Designing a minibinder against a CarD-like domain from an Anaerolineae bacterium

An arginine in a target loop, faced by a cluster of binder aspartates, is the most distinctive residue of this site. The target is a CarD-like/TRCF RNAP-interacting domain-containing protein from an Anaerolineae bacterium, and the sequence used may be one domain of it. The minibinder has 73 residues. All structures and binding effects here come from prediction, and none has been measured.

Target sequence: MNDSSNGEFAVYDRVVHPAHGPGLITAVEQIDAAIAGFRRYYVIDIYEQNLTVRVPVRRADRLGLRSVMSSDRLGNVLQTLRSEPNSLPDDYKRRQATVRERIKVTRPVELAEVIRDLFWHGEKHHLTSVDTQLLRSSMDRLAWEMACAADSTPGDSLEQINLALGAPATNGTATQ

Starting design: MSVTIDPDGKDFTFAFPRGADPREVRLQIIAWILVANWPRRRDEILAPLSPDERREVLARFDPARAEYLRQRR

Predicted complex (target, then binder):
């Protein structure tokens, strides 16, 4: 039986599931050898939820499973949050469709861009309840991954996100 | 508990509450695989199971869902 370790994740790797967020691979299991099309599965305990997700090893890349970012990428994420926002459509249906499509990518810098753009859209215009939900869920997702990368807590990471959004690169924070 | 089926109908992602009973997880996964492969691979999927396991898998099997998926393939 061939080992699946060729550029693949190992038990105890920290990964990001595109729908469920970051988690830990706790095992690689083969689901019932008698079923045709035998597949090995990563077994992933999701940090944010009391949930275990099983993802087929051979489809993990196509399904969007990736490593948690390295800690040396944290600076890039924070700088992105501080950078000049791009405009989003004024029409809420188009804006929300755009945001949902961009969120599917789930890379940390790209998620930071969505957060920055949606946050600043709300400072100039009103956010619908759906916009607010998309913003909050994106911020939570990024905070959990930042916490994994920094070996810190999502609360501390969320504070860093909020500070970066409120304090452009050339301006200091309002307090502290 | 949930399953997500790849648009091709051949790959599955499964989500369960953490700490779920391994036996129950296995039986539920087999039931979802049966749904997605009904009726073509019915015998292949069910034959290795003990009589009790077979009963439990079939109790979890949703024939309306299986027919819905079959028609859309």
């Amino acid at each position: 039986m061939n080992d699946s370790s060729n550029g693949e994740f190992a038990v105890y790797d920290r990964v990001v599931h595109p729908a469920h967020g970051p988690g830990l691979i706790t095992a690689v299991e083969q689901i019932d050898a008698a079923i045709a099309g035998f597949r090995r599965y990563y077994v992933i305990d999701i940090y944010e939820q009391n949930l275990t997700v099983r993802v087929p090893v051979r489809r993990a890349d196509r399904l969007g499973l990736r490593s948690v970012m390295s800690s040396d990428r944290l600076g890039n994420v924070l700088q992105t949050l501080r950078s000049e926002p791009n405009s989003l459509p004024d029409d809420y249906k188009r804006r929300q469709a755009t945001v949902r499509e961009r969120i599917k990518v789930t890379r940390p810098v790209e998620l930071a861009e969505v957060i920055r753009d949606l946050f600043w859209h709300g400072e100039k215009h009103h956010l619908t309840s759906v916009d607010t939900q998309l913003l909050r869920s994106s911020m939570d997702r990024l905070a959990w991954e930042m916490a994994c990368a920094a070996d810190s807590t999502p609360g501390d990471s969320l504070e860093q996100i909020n500070l970066a959004l409120g304090a452009p690169a050339t301006n200091g924070t309002a307090t502290q | 508990m949930s399953v997500t089926i790849d648009p091709d109908g051949k790959d599955f992602t499964f989500a369960f509450p953490r700490g779920a009973d391994p036996r129950e997880v296995r039986l539920q996964i087999i039931a979802w695989i049966l749904v997605a492969n009904w009726p073509r691979r019915r015998d292949e999927i069910l034959a290795p199971l003990s009589p009790d396991e077979r009963r439990e898998v079939l109790a979890r099997f949703d024939p309306a869902r299986a027919e819905y998926l079959r028609q859309r393939r």

That arginine is R59, which forms salt bridges with binder D6, D8 and D11 at the start. The binder's second strand pairs with the target through backbone hydrogen bonds, from binder F14 to target R54 and from binder F16 to target T52. Just past the strand, binder R18 reaches target D45 and its surroundings, while the binder's helices lie against target I31 through A36. Each trial mutates the working design, the best one so far, and is compared with it. Mutations always refer to binder residues.

Trial 1. I29→R in the first helix, R41→H in a loop and E44→Q in the second helix are together predicted to be tolerated, with no real gain, and are not kept. Binder R29 rests on target I31 as the isoleucine does, probably using the hydrocarbon part of its side chain. Binder R41 and E44 hydrogen-bond to the backbone of target A36, whereas their replacements lean on target I35. Either those bonds are worth little or the new contacts make up for them.

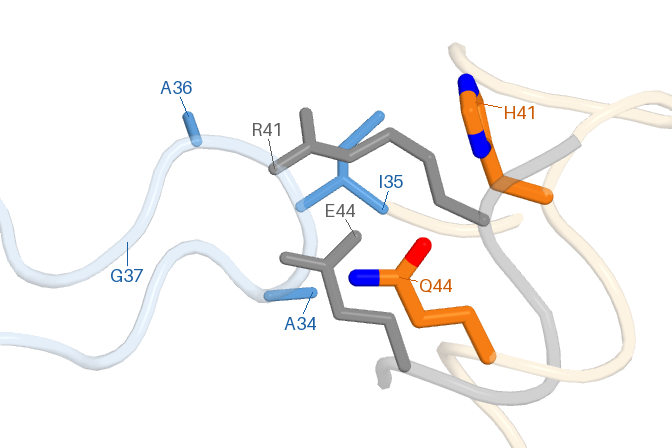
R41→H and E44→Q beside target A34, I35, A36 and G37, with old side chains in gray, new ones in orange and target residues in blue. Throughout, dashed lines are the polar contacts of just the one model drawn; the discussion ignores those that don't recur across predictions.

Trial 2. F12→L, in the second strand, leaves predicted affinity about the same, so the phenylalanine stays. Both side chains only graze target Y41, R54 and P56. The aromatic ring appears unnecessary when another sizeable hydrophobic group takes its place.

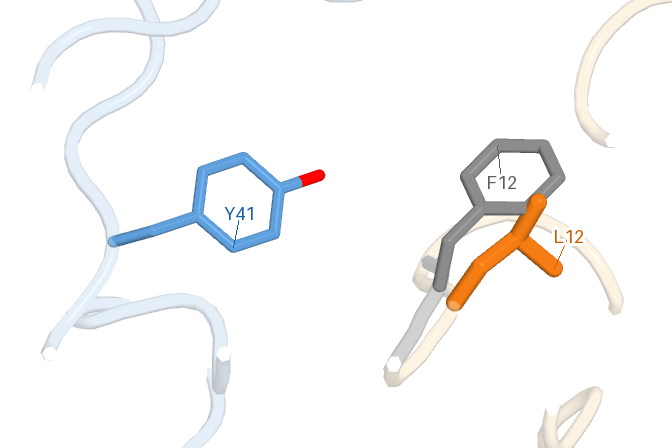
F12→L near target Y41.

Trial 3. With D8→K and D11→E in the aspartate loop and I29→V in the first helix, predicted affinity decreases, and the set is dropped. The mutant cannot be placed on the target with confidence, so its contacts are unknown. In the working design, binder D8 pairs with target R59, D11 with target R39 and R59, and I29 lies on target I31. A lysine facing an arginine is a plausible source of repulsion, but the mutations cannot be judged separately.

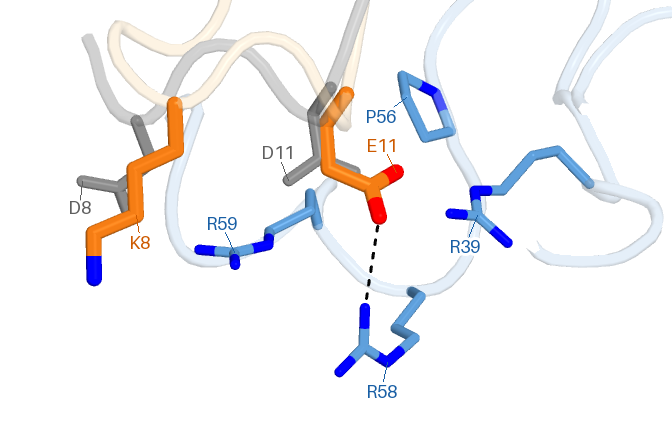
D8→K and D11→E with target R39, P56, R58 and R59.

Trial 4. D11→Y, A15→Y and R18→Y, in and around the second strand, are predicted to be damaging as a group and are discarded. No reliable bound arrangement emerges. The tyrosines remove the charges that pair binder D11 with target R39 and R59 and binder R18 with target D45, and add bulk where binder A15 meets target L51. Any of these could contribute.

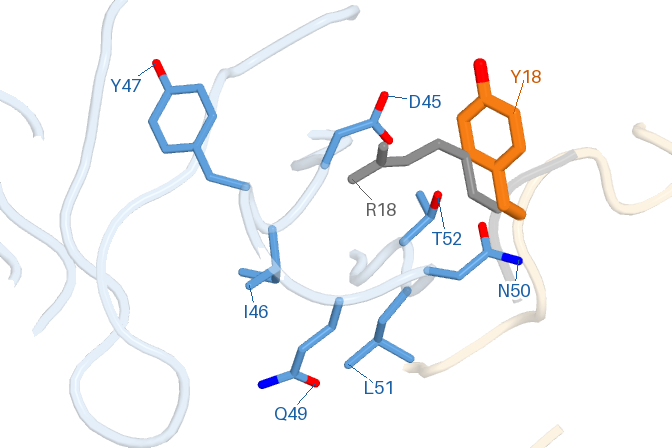
R18→Y with target D45, I46, Q49 and N50.

Trial 5. P17→Q, at the end of the second strand, is predicted to be tolerated but brings no advantage and is not adopted. Proline and glutamine alike just brush target N50, L51 and T52, which suggests that the interface asks little of this side chain.

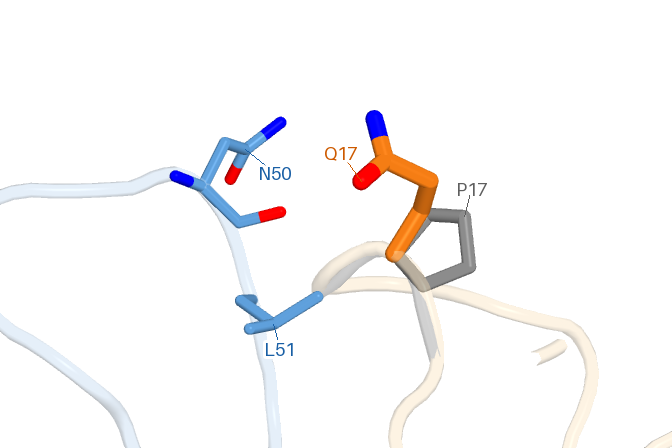
P17→Q near target N50 and L51.

Trial 6. R18→Y alone, in the loop after that strand, is predicted to be damaging, and the arginine is retained. Binder R18 forms a salt bridge with target D45, lies against D45 and N50, and hydrogen-bonds to the backbone of target I46, Q49 and N50. The tyrosine mutant has no dependable position on the target. A neutral ring probably cannot replace a long, positive side chain that donates hydrogen bonds in several directions. This mutation could by itself account for the decrease in trial 4.

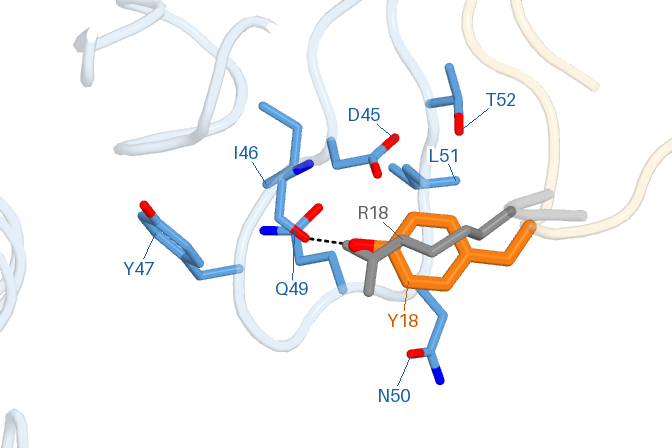
R18→Y with target D45, I46, Q49, N50 and L51.

Trial 7. T13→S, in the second strand, increases predicted affinity and enters the working design. The threonine makes only glancing contact with target H17, V55 and their neighbors. The serine hydrogen-bonds to H17 and settles against V55. Binder T4 also comes to rest on target H17, and binder R18 gains a bond to the backbone of target L51. Both threonine and serine carry a hydroxyl, so losing the methyl branch may be what lets that group reach the histidine.

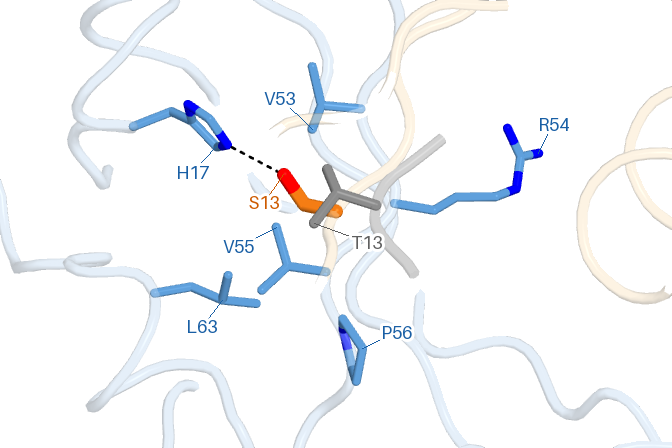
T13→S with target H17, V53, V55 and L63.

Trial 8. When S13→A follows at the same position, predicted affinity decreases, so the serine remains. Alanine cannot make the hydrogen bond to target H17 and sits only loosely by V55, and binder T4 loses its contact with H17. Taken with trial 7, this suggests that small size is not enough and that the position needs a well-placed hydroxyl.

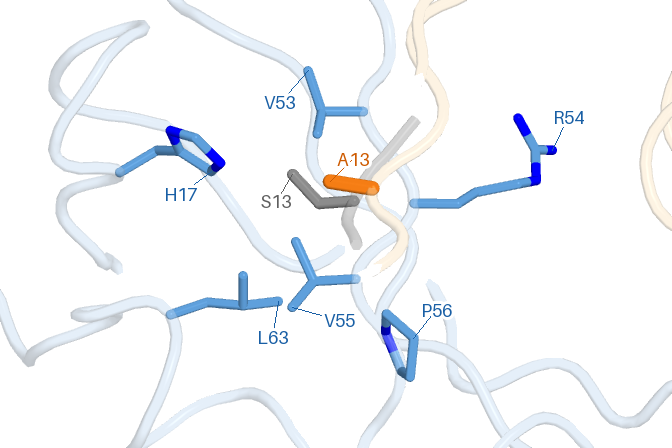
S13→A with target H17, R54 and V55.

Trial 9. P48→A, in the second helix, is predicted to be advantageous and is carried forward. The proline hardly reaches target D32, whereas the alanine sits against target I35, a good match for a methyl group. Alanine also restores a backbone NH, which may make the helix more regular. Contacts shift farther away too: binder K10 now lies on target R59, and binder D11 trades its salt bridge with R59 for one with target R39. The gain therefore need not be purely local.

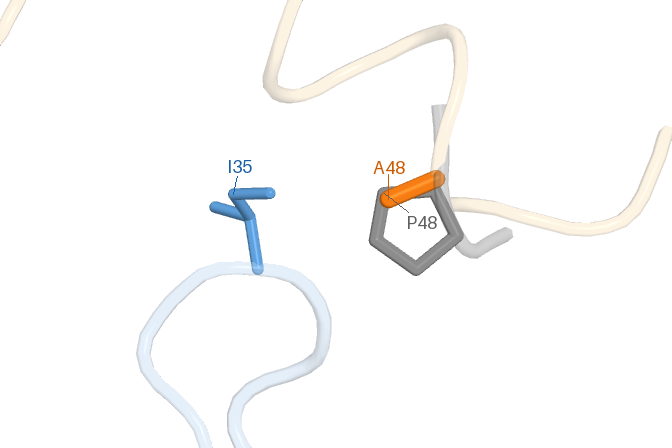
P48→A near target I35, with the old binder superimposed on the new pose.

Trial 10. A15→L, in the second strand, sharply decreases predicted affinity and is rejected. The alanine lies against target H20, and the leucine touches both H20 and V53. However, binder S13 comes away from target V55, T4 from target H17 and K10 from target R59. The larger side chain probably wedges the surfaces apart, gaining a contact of its own at the expense of its neighbors.

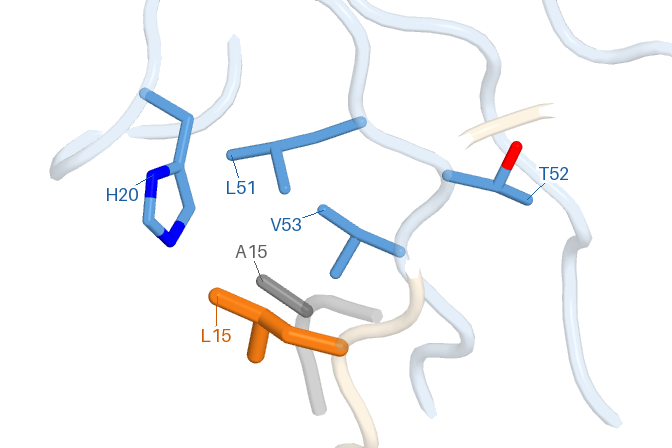
A15→L with target H20, L51, T52 and V53.

Trial 11. D11→A in the aspartate loop, F14→L in the second strand and A47→G in the second helix make little difference to predicted affinity, and the working design is unchanged. Binder A11 gives up the salt bridge with target R39 and lies against target R59 and L63. Binder L14 lacks the ring's contact with target Y41 but keeps the backbone bond to R54. Position 47 has no lasting target contact in either form. Neither the salt bridge nor the ring seems essential, although opposing effects could cancel.

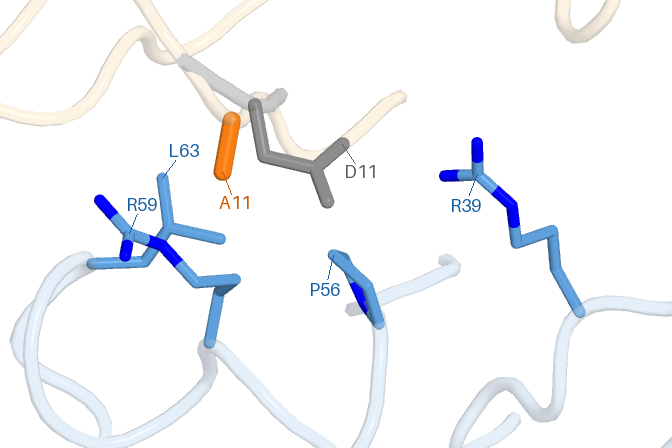
D11→A with target R39, P56, R59 and L63.

Trial 12. The charge reversal D6→K, in the loop after the first strand, is predicted to be damaging and is not kept. The aspartate pairs with target R59 and lies against R62 and L63, while the lysine keeps only the L63 contact. Binder D8 also loses its salt bridge with R59. Binder D11 switches from target R39 to R59 and R62, apparently without making up the loss. A positive charge likely suits this arginine-rich patch poorly.

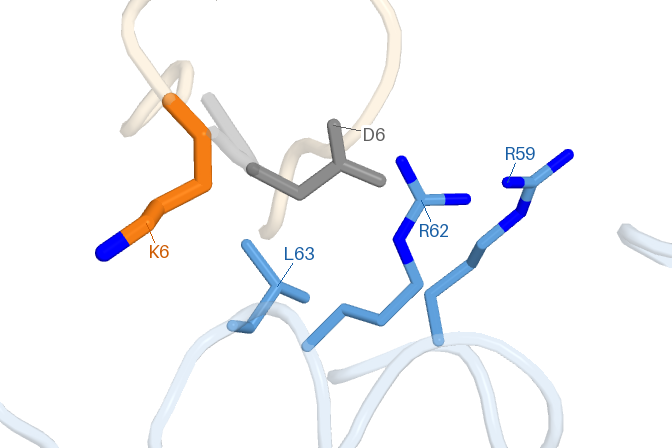
D6→K with target R59, R62 and L63.

Trial 13. F16→Y in the second strand, I33→L in the first helix and R41→S in a loop are predicted to be tolerated, with no net benefit, and are left out. The tyrosine keeps the backbone bond to target T52, lies against T52 and R54, and adds a hydrogen bond to R54. Binder residue 33 moves from target R39 to target A36, and residue 41 loses a faint contact with target I35. Meanwhile binder V25 leaves target R54 and binder R26 loses its bond to the backbone of target D32, so gains and losses may balance.

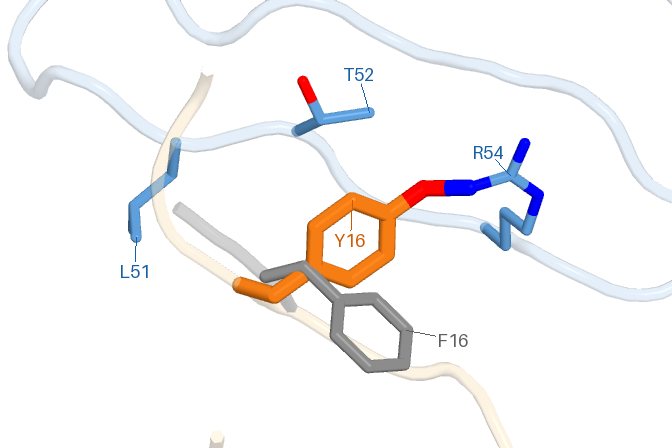
F16→Y with target L51, T52 and R54.

Trial 14. K10→L in the aspartate loop, with S13→M and A15→S in the second strand, is predicted to be severely damaging, and all three are dropped. The prediction finds no trustworthy placement for this binder. The mutations replace the residues that meet target R59, H17 and H20, respectively. Methionine is a likely contributor, being bulky and lacking the hydroxyl favored in trials 7 and 8, but its effect is not isolated.

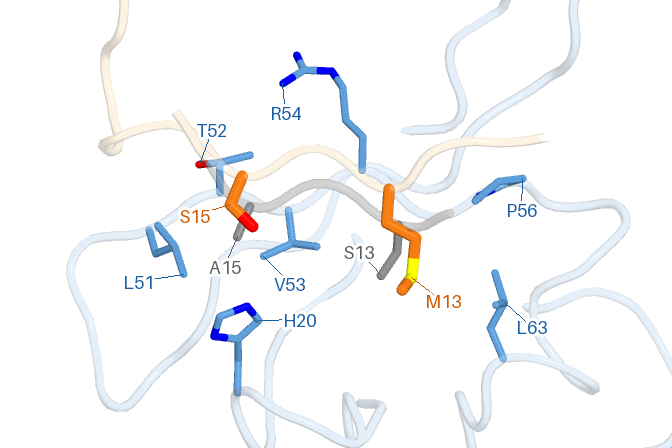
S13→M and A15→S with target H20, V53, R54 and L63.

Trial 15. F12→P, in the second strand, causes a large decrease in predicted affinity and is discarded. Both residues merely skim target Y41, R54, P56 and L63, and the only contact lost is between binder K10 and target R59. The contacts do not explain so large an effect. Proline lacks a backbone NH and fits poorly within a strand, so the binder's own structure may suffer.

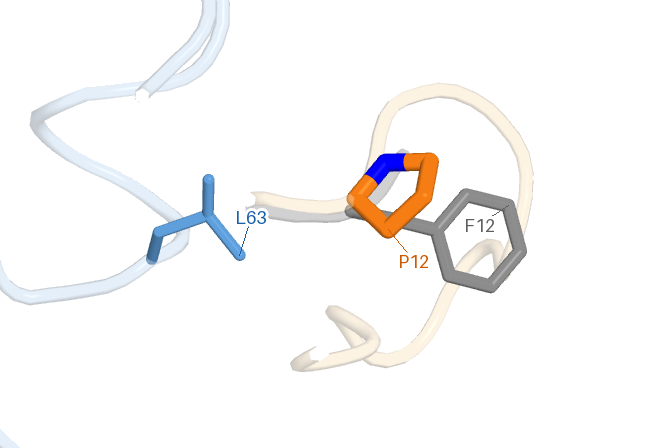
F12→P near target L63.

Trial 16. F12→Q is predicted to be strongly damaging, and the phenylalanine again stays. Glutamine also has little direct contact with the target, but binder D6 and D8 lose their salt bridges with target R59, and K10 leaves it, while D11 gains one. Since leucine is tolerated in trial 2 and proline and glutamine are not, a sizeable hydrophobic residue here may support the binder's fold and position the aspartate loop.

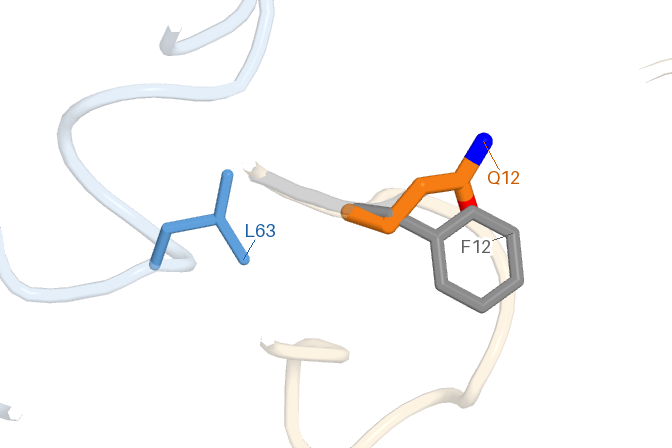
F12→Q near target L63.

Trial 17. With K10→N in the aspartate loop, F14→L in the second strand and A36→L in the first helix, predicted affinity increases, and all three join the working design. Binder N10 has much less contact with target R59 than the lysine does, but it removes a positive charge beside that arginine. Binder L14 again loses the contact with target Y41 and keeps the backbone bond to R54. Binder residue 36 has no persistent target contact before or after, though nearby I30 gains one with target A34 and I33 leaves target R39. No single mutation can be credited.

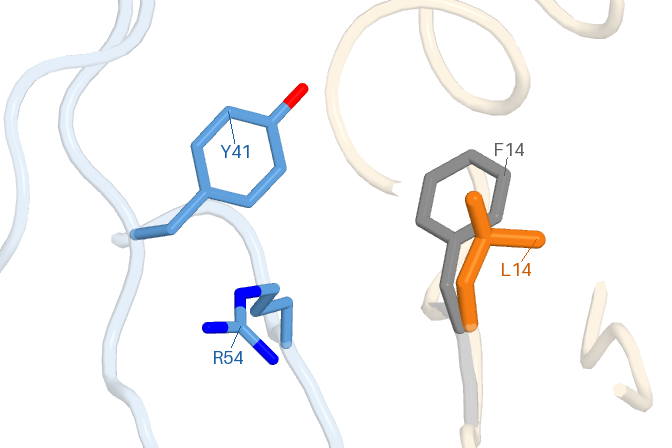
F14→L with target Y41 and R54.

Trial 18. N10→D, in the aspartate loop, decreases predicted affinity steeply, so the asparagine is retained. The asparagine lightly touches target R59, but the aspartate lies against the hydrophobic target L63 and forms no salt bridge. Binder D6 loses contact with target R62, and binder R26 loses its bond to the backbone of target D32. An unpaired charge beside a leucine, in a loop that is already acidic, may be costly enough to shift the binder.

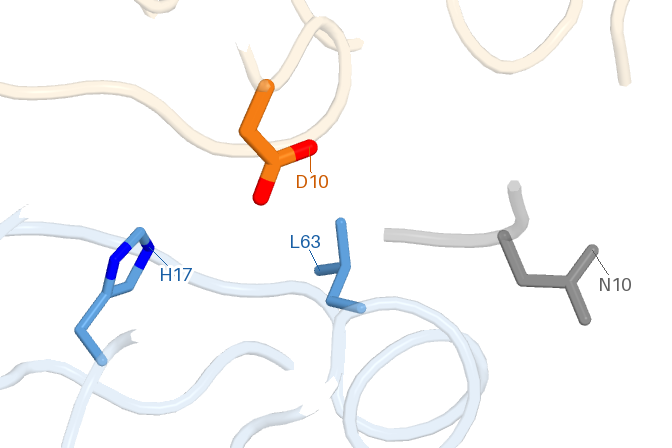
N10→D with target H17 and L63, the old binder superimposed on the new pose.

The best design overall comes from trial 17 and carries K10→N, T13→S, F14→L, A36→L and P48→A. Its predicted affinity is far higher than that of the starting design, and its interface is modelled with confidence.

Final design: MSVTIDPDGNDFSLAFPRGADPREVRLQIIAWILVLNWPRRRDEILAALSPDERREVLARFDPARAEYLRQRR

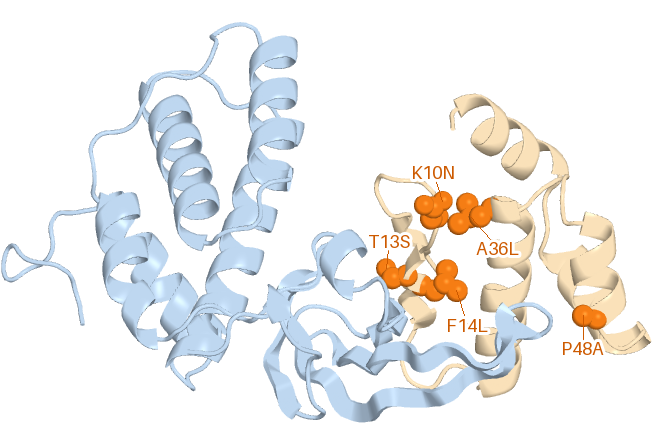
The whole final complex, with the target in pale blue, the binder in pale orange and side chains that differ from the start as orange spheres.

Against this target, the predictions favor a binder strand that pairs with target T52 and R54 through the backbone of positions 16 and 14. Along it, they favor serine at 13 to hydrogen-bond with target H17, alanine at 15 against target H20, and phenylalanine or leucine at 12. Beyond the strand they favor arginine at 18, reaching toward target D45 and the nearby backbone. Target R59 and R62 are met by aspartates at 6 and 8, with the clearest evidence for 6, while the aspartate at 11 appears replaceable. On the helices, hydrophobic residues at 29, 30 and 45 cover target I31 and A33 through I35, binder R26 pairs with target D32, and alanine is preferred to proline at 48.

The predictions argue against added bulk at 15, loss of the hydroxyl at 13, proline or glutamine at 12, tyrosine at 18 and a positive charge at 6. They also disfavor an extra aspartate at 10, so negative charge is best placed where it can actually pair with a target arginine.